A nanobody against a DUF1033 family protein from Sporosarcina

The starting design is a 122-residue nanobody that sits with all three binding loops against its target, a DUF1033 family protein from an unclassified Sporosarcina. Every structure and every judgment about binding here comes from computation, not experiment.

Target sequence: MYEVVYMKADFEPWWMFEEWREYSVTSKTFTDSQSMQEHLQQLIEEMLPQFDYYEHRKGCFHAFWSDSEKHYCEGCEGDSQIYHGIIVLFNDRPNLS

Starting nanobody: QVQLQESGGGLVQAGGSLRLSCAASGSTSGIRIMGWYRQAPGKEREFVATISRRRRTAYADSVKGRFTISRDNAKNTVYLQMNSLKPEDTAVYYCAVDTRGGYSYYDDFDYWGQGTQVTVSS

Predicted complex (target, then binder):
Amino acid sequence: MYEVVYMKADFEPWWMFEEWREYSVTSKTFTDSQSMQEHLQQLIEEMLPQFDYYEHRKGCFHAFWSDSEKHYCEGCEGDSQIYHGIIVLFNDRPNLS
Amino acid sequence: QVQLQESGGGLVQAGGSLRLSCAASGSTSGIRIMGWYRQAPGKEREFVATISRRRRTAYADSVKGRFTISRDNAKNTVYLQMNSLKPEDTAVYYCAVDTRGGYSYYDDFDYWGQGTQVTVSS
């Protein structure tokens, strides 16, 4: 079972902090890799023009951000950068390549 | 431009506890993620724990339930409380910080401390 999760947080998706699912905005599941890859590619293509920066890691973590999107972090010393992340899971674990 | 100073290592008997500290100095305003890694003789350096500015945490499976990471953002200091220590926990423990660029399982942090030795005897 594949899952593509779109999340929004003040950390990149590859940190996988406990309770990271609290930051999930949408998710979609797939039984086959091809359908998952087509959805992932479409999502990436939609997001690329919306943000200034993009980075991906290990085949399953994608982060999009712009310097202008920050939120004040009480208890931190300044603003926190906001990241739009995509995580690809296989059987509830990162789909590492 | 970030300097890290670990302290709190030492020799302890199995079942005992230690508390490691790591203070960051220099250009600290950009610090986002802080963490601990360890390396035993003849082994690769391994992830132990990380903590975000909002104190979200992640732990290696081998230390869950025994180790607790915490941080003081005002002091730019990260701590590792190590309880129920085992001889397998014997290693040099390294503090690490990320200012930009992100964490990876392959130790891709921007700045690292010199390390502090933890030795757990039976």

Numbering runs sequentially along each chain, not by an antibody scheme, and residues are the nanobody's unless assigned to the target. The interface centers on two target rings: Trp15 carries the nanobody's Ile33, Asp98 and Phe109, and Phe17 its Ile33, Ser52, Arg56 and Ala58. Around them, Arg32 forms a salt bridge with target Glu12, and Arg54 with target Asp10. Each step edits the best design so far, called the parent.

The first step is R32K/Y105W. Arg32 in CDR1 pairs with target Glu12, and Tyr105 in CDR3 grazes target Lys58. The variant comes out behind in the prediction and cannot be placed reliably on the target. Lysine may reproduce arginine's salt bridge poorly, though the larger ring could also be responsible.

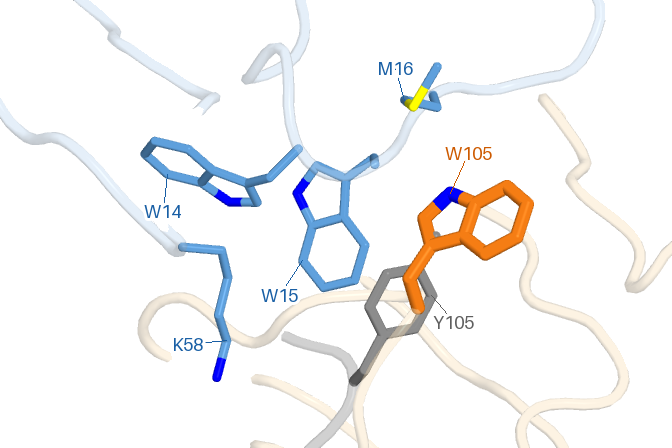
Y105W beside target Trp14, Trp15, Met16 and Lys58, with the old side chain gray, the new one orange and the target blue. Here and below, any dashes link polar atoms that lie close in one sampled model; the description keeps to bonds found in a majority of the models.

S52P/F109M changes Ser52, which rests on target Phe17, and Phe109, which rests on target Trp15. The prediction puts it far behind, with no dependable binding geometry. Proline may distort the CDR2 backbone, but this step does not separate the two edits.

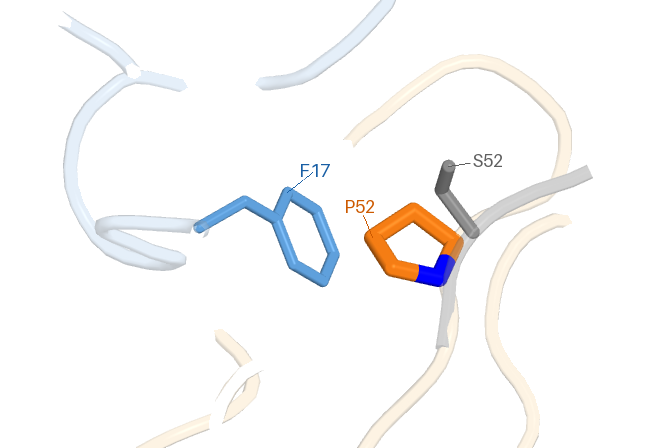
S52P near target Phe17, with the variant laid onto the parent's pose.

In I33V/T57P, the old isoleucine contacts target Trp15 and Phe17, and the old threonine shares a backbone hydrogen bond with target Glu18. This pair comes out ahead in the prediction and becomes the parent. Val33 still meets both rings, and Pro57 keeps the backbone bond. Arg32 and Arg53 gain hydrogen bonds to target Tyr83 and Ser80 respectively, while Arg56 trades packing against target Phe11 and Tyr23 for a salt bridge with target Glu19. Proline can still accept a hydrogen bond through its carbonyl and may stiffen a useful conformation, although valine could equally account for the gain.

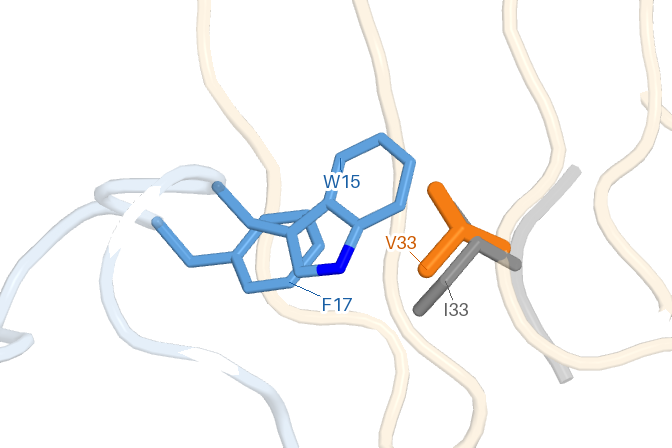
I33V against target Trp15 and Phe17.

S52T/R100K alters the serine on target Phe17 along with Arg100 in CDR3, which bridges target Glu12 and Glu55 close to the like charge of target Arg57. The result falls far behind in the prediction, and its placement is uncertain. Threonine's branch may crowd the ring, or lysine may be unable to span two carboxylates as arginine does.

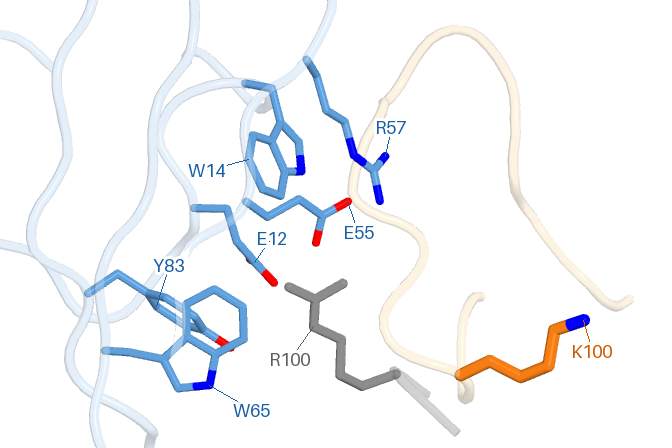
R100K among target Glu12, Trp14, Glu55 and Arg57.

I51A shortens a CDR2 residue that only brushes target Phe17. It comes out far behind in the prediction, without a settled pose. So slight a contact does not explain the loss. This position usually faces into the antibody fold, so alanine may leave the loop unsupported.

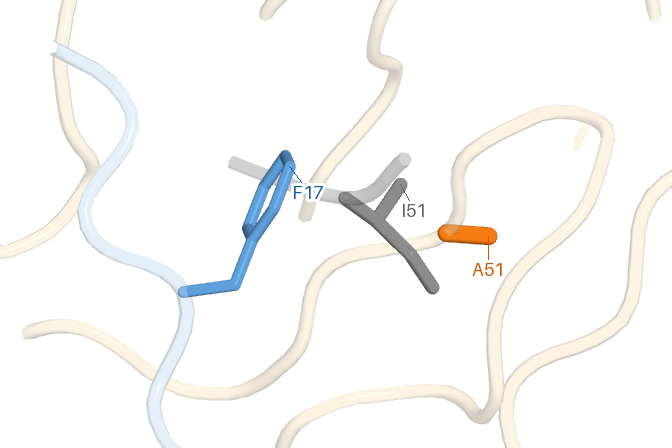
I51A near target Phe17.

R100E/S104G replaces the arginine paired with target Glu12 and Glu55, and a serine that has no lasting target contact. In the prediction it lands far behind, and no reliable complex emerges. Glutamate would probably repel both target acids, and glycine may also loosen CDR3.

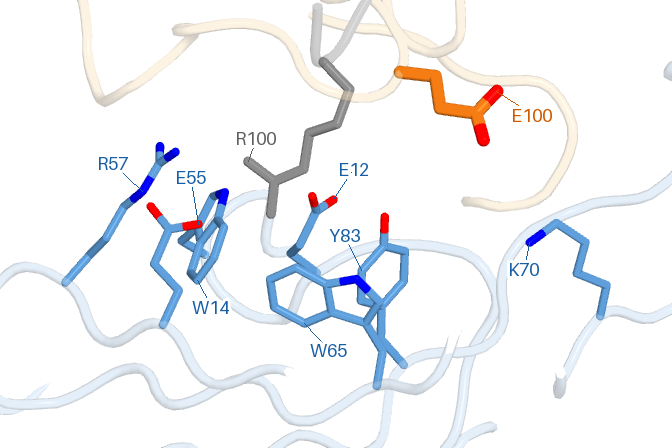
R100E laid onto the parent's pose, near target Glu12, Glu55, Arg57 and Lys70.

Y103R/F109M edits two CDR3 aromatics, Tyr103 lying against target Arg57 and Phe109 against target Trp15. The variant comes out ahead in the prediction, and both edits are carried forward. Arg103 makes a backbone hydrogen bond to target Arg57 and Met109 stays on target Trp15, while Arg53 loses its bond to target Ser80. Flexible methionine may fit the indole well, but neither edit can be credited alone. Its acceptance here does suggest that proline caused the trouble in S52P/F109M.

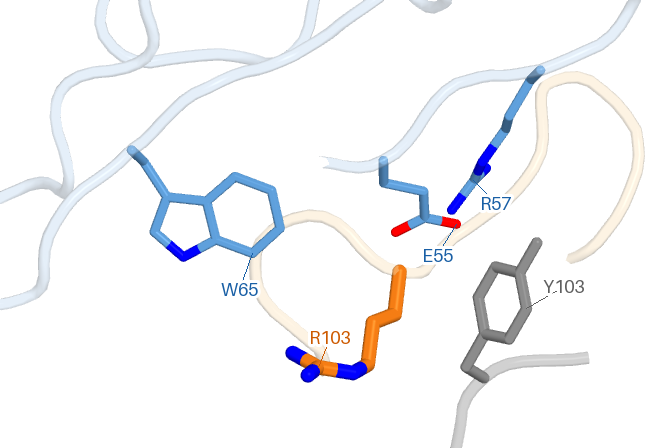
Y103R near target Glu55, Arg57 and Trp65, with the old binder laid onto the new pose.

Next is R54F/Y105W. Arg54 lies against target Cys73 and pairs with target Asp10, while Tyr105 now skims target Arg57. The prediction leaves this variant far behind. Phe54 touches target Asp10, Cys73, Gly75 and Cys76, and Trp105 leans on target Arg57, but the salt bridge is gone, as are the hydrogen bonds from Arg53 and Asn73 to the target backbone. Added packing seems a poor exchange for these polar links, though Y105W may share the blame.

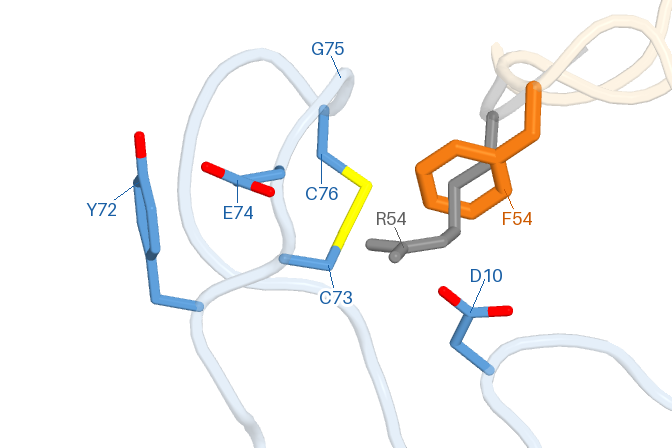
R54F beside target Asp10, Cys73, Gly75 and Cys76.

G101F puts a ring on a CDR3 glycine that just reaches target Glu12. It comes out level in the prediction and is not kept. Phe101 finds no consistent partner on the target, which probably explains why its bulk matters so little.

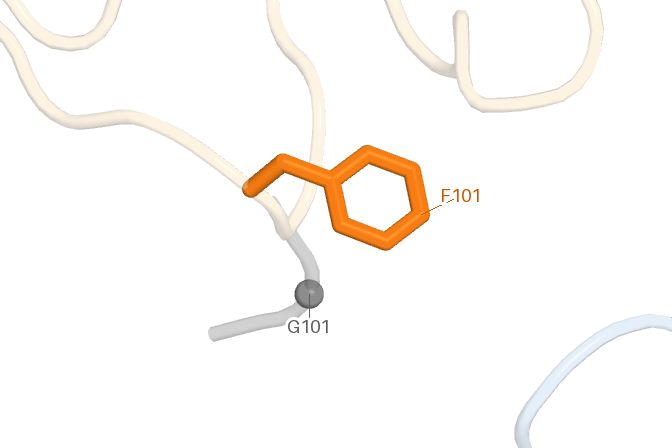
G101F, with the old binder laid onto the new pose and no target residue close enough to draw.

I51L swaps the isoleucine at the edge of target Phe17 for its isomer. The variant drops far behind in the prediction and has no trustworthy pose. Since size and hydrophobicity hardly change, side-chain shape is the likely issue.

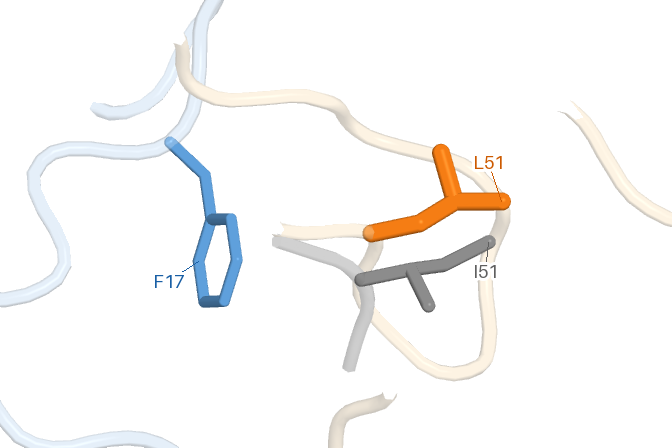
I51L near target Phe17.

I51V/R56K combines an edit at that lightly touching isoleucine with one at Arg56, which lies on target Phe17 and Tyr23, hydrogen-bonds to that tyrosine and pairs with target Glu19 and Glu22. Together they come out behind in the prediction. Val51 still grazes target Phe17, while Lys56 retains only target Phe17 and Glu19. Losing arginine's flat, hydrogen-bonding head is a plausible cause, but the smaller valine may contribute.

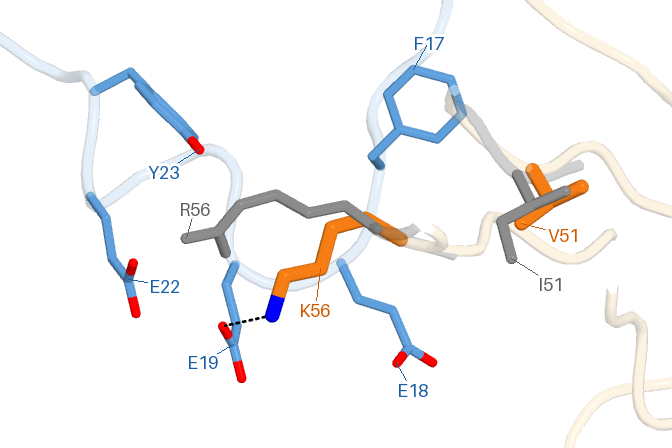
I51V/R56K with target Phe17, Glu19, Glu22 and Tyr23.

R56Y changes only that arginine, set among the same target rings and acids. The prediction is about even, and the parent stays. Tyr56 packs against target Phe17, Glu19 and Tyr23 and keeps the hydrogen bond to the last, although the salt bridges disappear and Arg53 loses its bond to the backbone of target Cys76. A flat group that can hydrogen-bond may matter more here than charge.

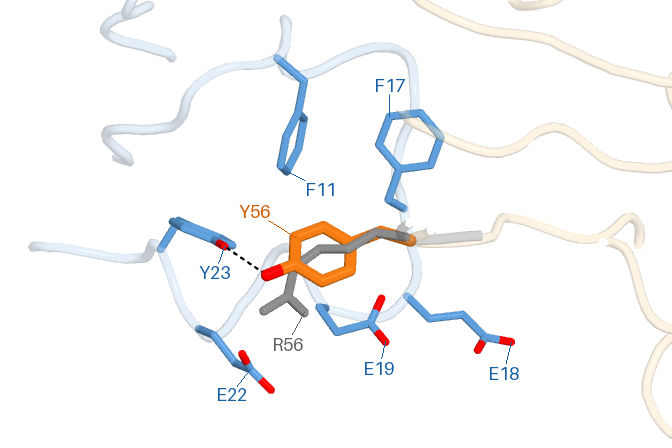
R56Y among target Phe11, Phe17, Glu19 and Tyr23.

A58L/G102T enlarges Ala58, which sits on target Phe17, and Gly102, which lightly meets target Trp14, Glu55 and Arg57. This step comes out far behind in the prediction, with the nanobody's position unresolved. Either site may lack room, and threonine could also forbid a backbone turn that glycine allows.

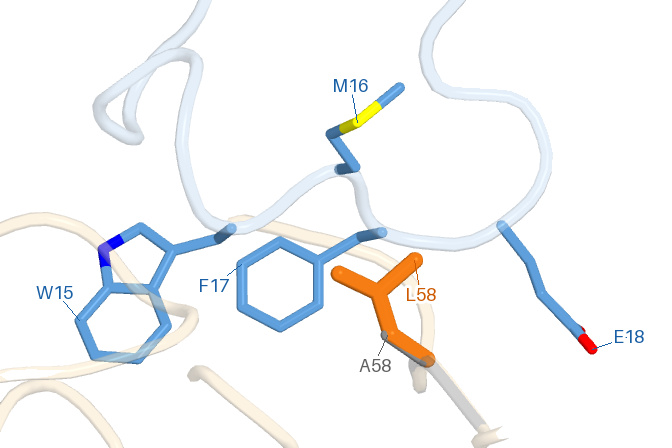
A58L laid onto the parent's pose, beside target Trp15, Met16, Phe17 and Glu18.

I51M places an unbranched chain where isoleucine skims target Phe17. It comes out behind in the prediction. Met51 makes the same faint contact, so the interface offers no explanation. As with the other replacements here, poorer support beneath CDR2 is a reasonable guess.

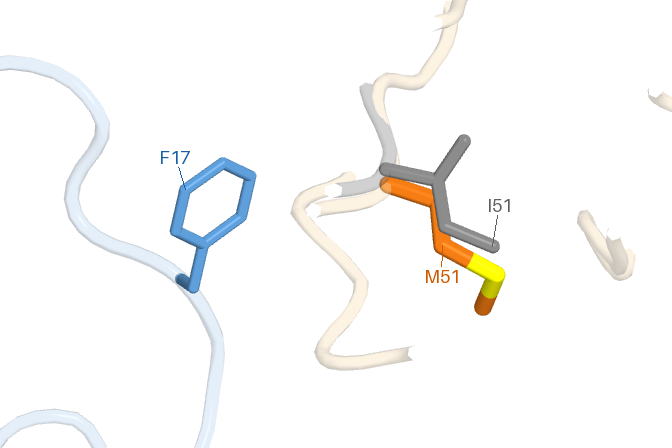
I51M near target Phe17.

S104Q lengthens a CDR3 serine in marginal contact with target Arg57. The variant draws level in the prediction and is set aside. Gln104 holds no steady target contact and presumably faces solvent.

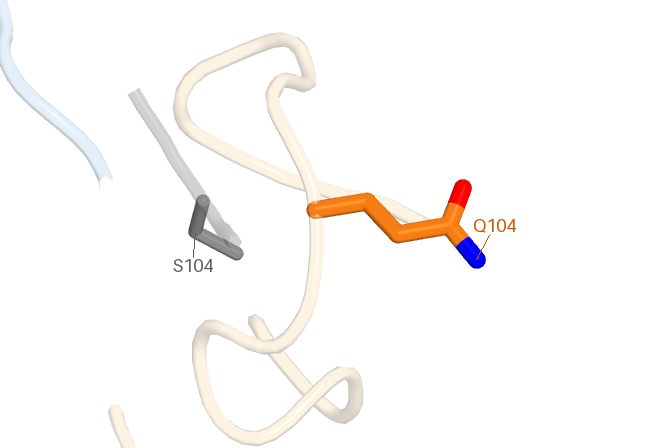
S104Q, with the old binder laid onto the new pose and no target residue near enough to show.

S52D introduces a carboxylate where serine rests on target Phe17. It comes out far ahead in the prediction and becomes the parent. Asp52 remains against the ring, and the contacts change elsewhere. Arg56 gains a salt bridge with target Asp10 and packing against target Phe11 while releasing target Glu22, and Asn73 loses its bond to the backbone of target Gly75. Aspartate may organize the arginine-rich CDR2 loop, steering Arg56 without proline's backbone constraint or threonine's branch beside the main chain.

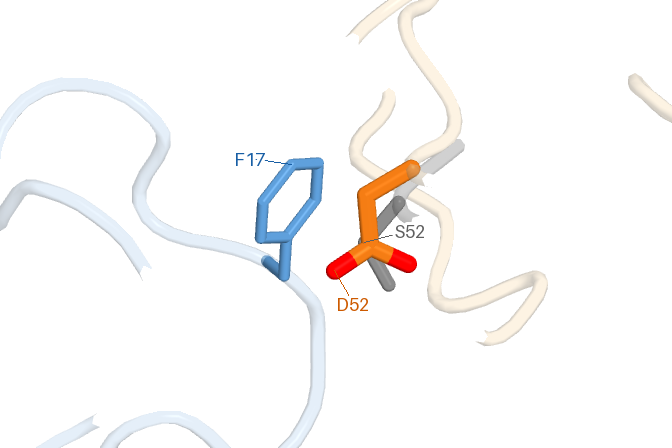
S52D against target Phe17.

The best design overall carries I33V/S52D/T57P/Y103R/M109 in place of Phe109, and it comes out far ahead of the start in the prediction, with a confidently modelled interface.

Final nanobody: QVQLQESGGGLVQAGGSLRLSCAASGSTSGIRVMGWYRQAPGKEREFVATIDRRRRPAYADSVKGRFTISRDNAKNTVYLQMNSLKPEDTAVYYCAVDTRGGRSYYDDMDYWGQGTQVTVSS

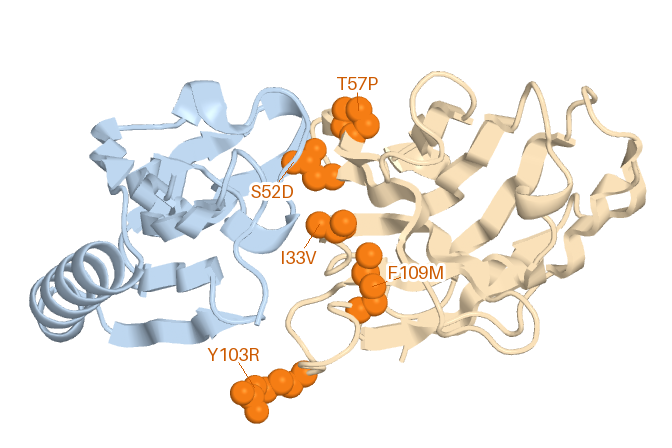
The final complex, with the target pale blue, the nanobody pale orange and side chains that differ from the start as orange spheres.

The predictions favor a binder that covers target Trp15 and Phe17 with closely fitting side chains. Val33 meets both, Thr50, Asp98 and Met109 meet the tryptophan, and Asp52, Arg56 and a small Ala58 meet the phenylalanine. Aspartate at 52 is the one gain traced to a single edit. Around this center, the predictions favor arginines at 32 and 54 facing target Glu12 and Asp10, a flat hydrogen-bonding side chain such as arginine or tyrosine at 56, and a backbone bond from position 57 to target Glu18.

They also favor keeping Ile51, despite its slight contact, and probably Arg100, although its salt bridges are not among the final design's main contacts. Extra bulk at 101 or 104 brings no predicted benefit. The edits to avoid, with the caution that each was tried only in a pair, are proline or threonine at 52, lysine in place of an interface arginine, an acid at 100, phenylalanine at 54, and larger side chains at 58, 102 or 105.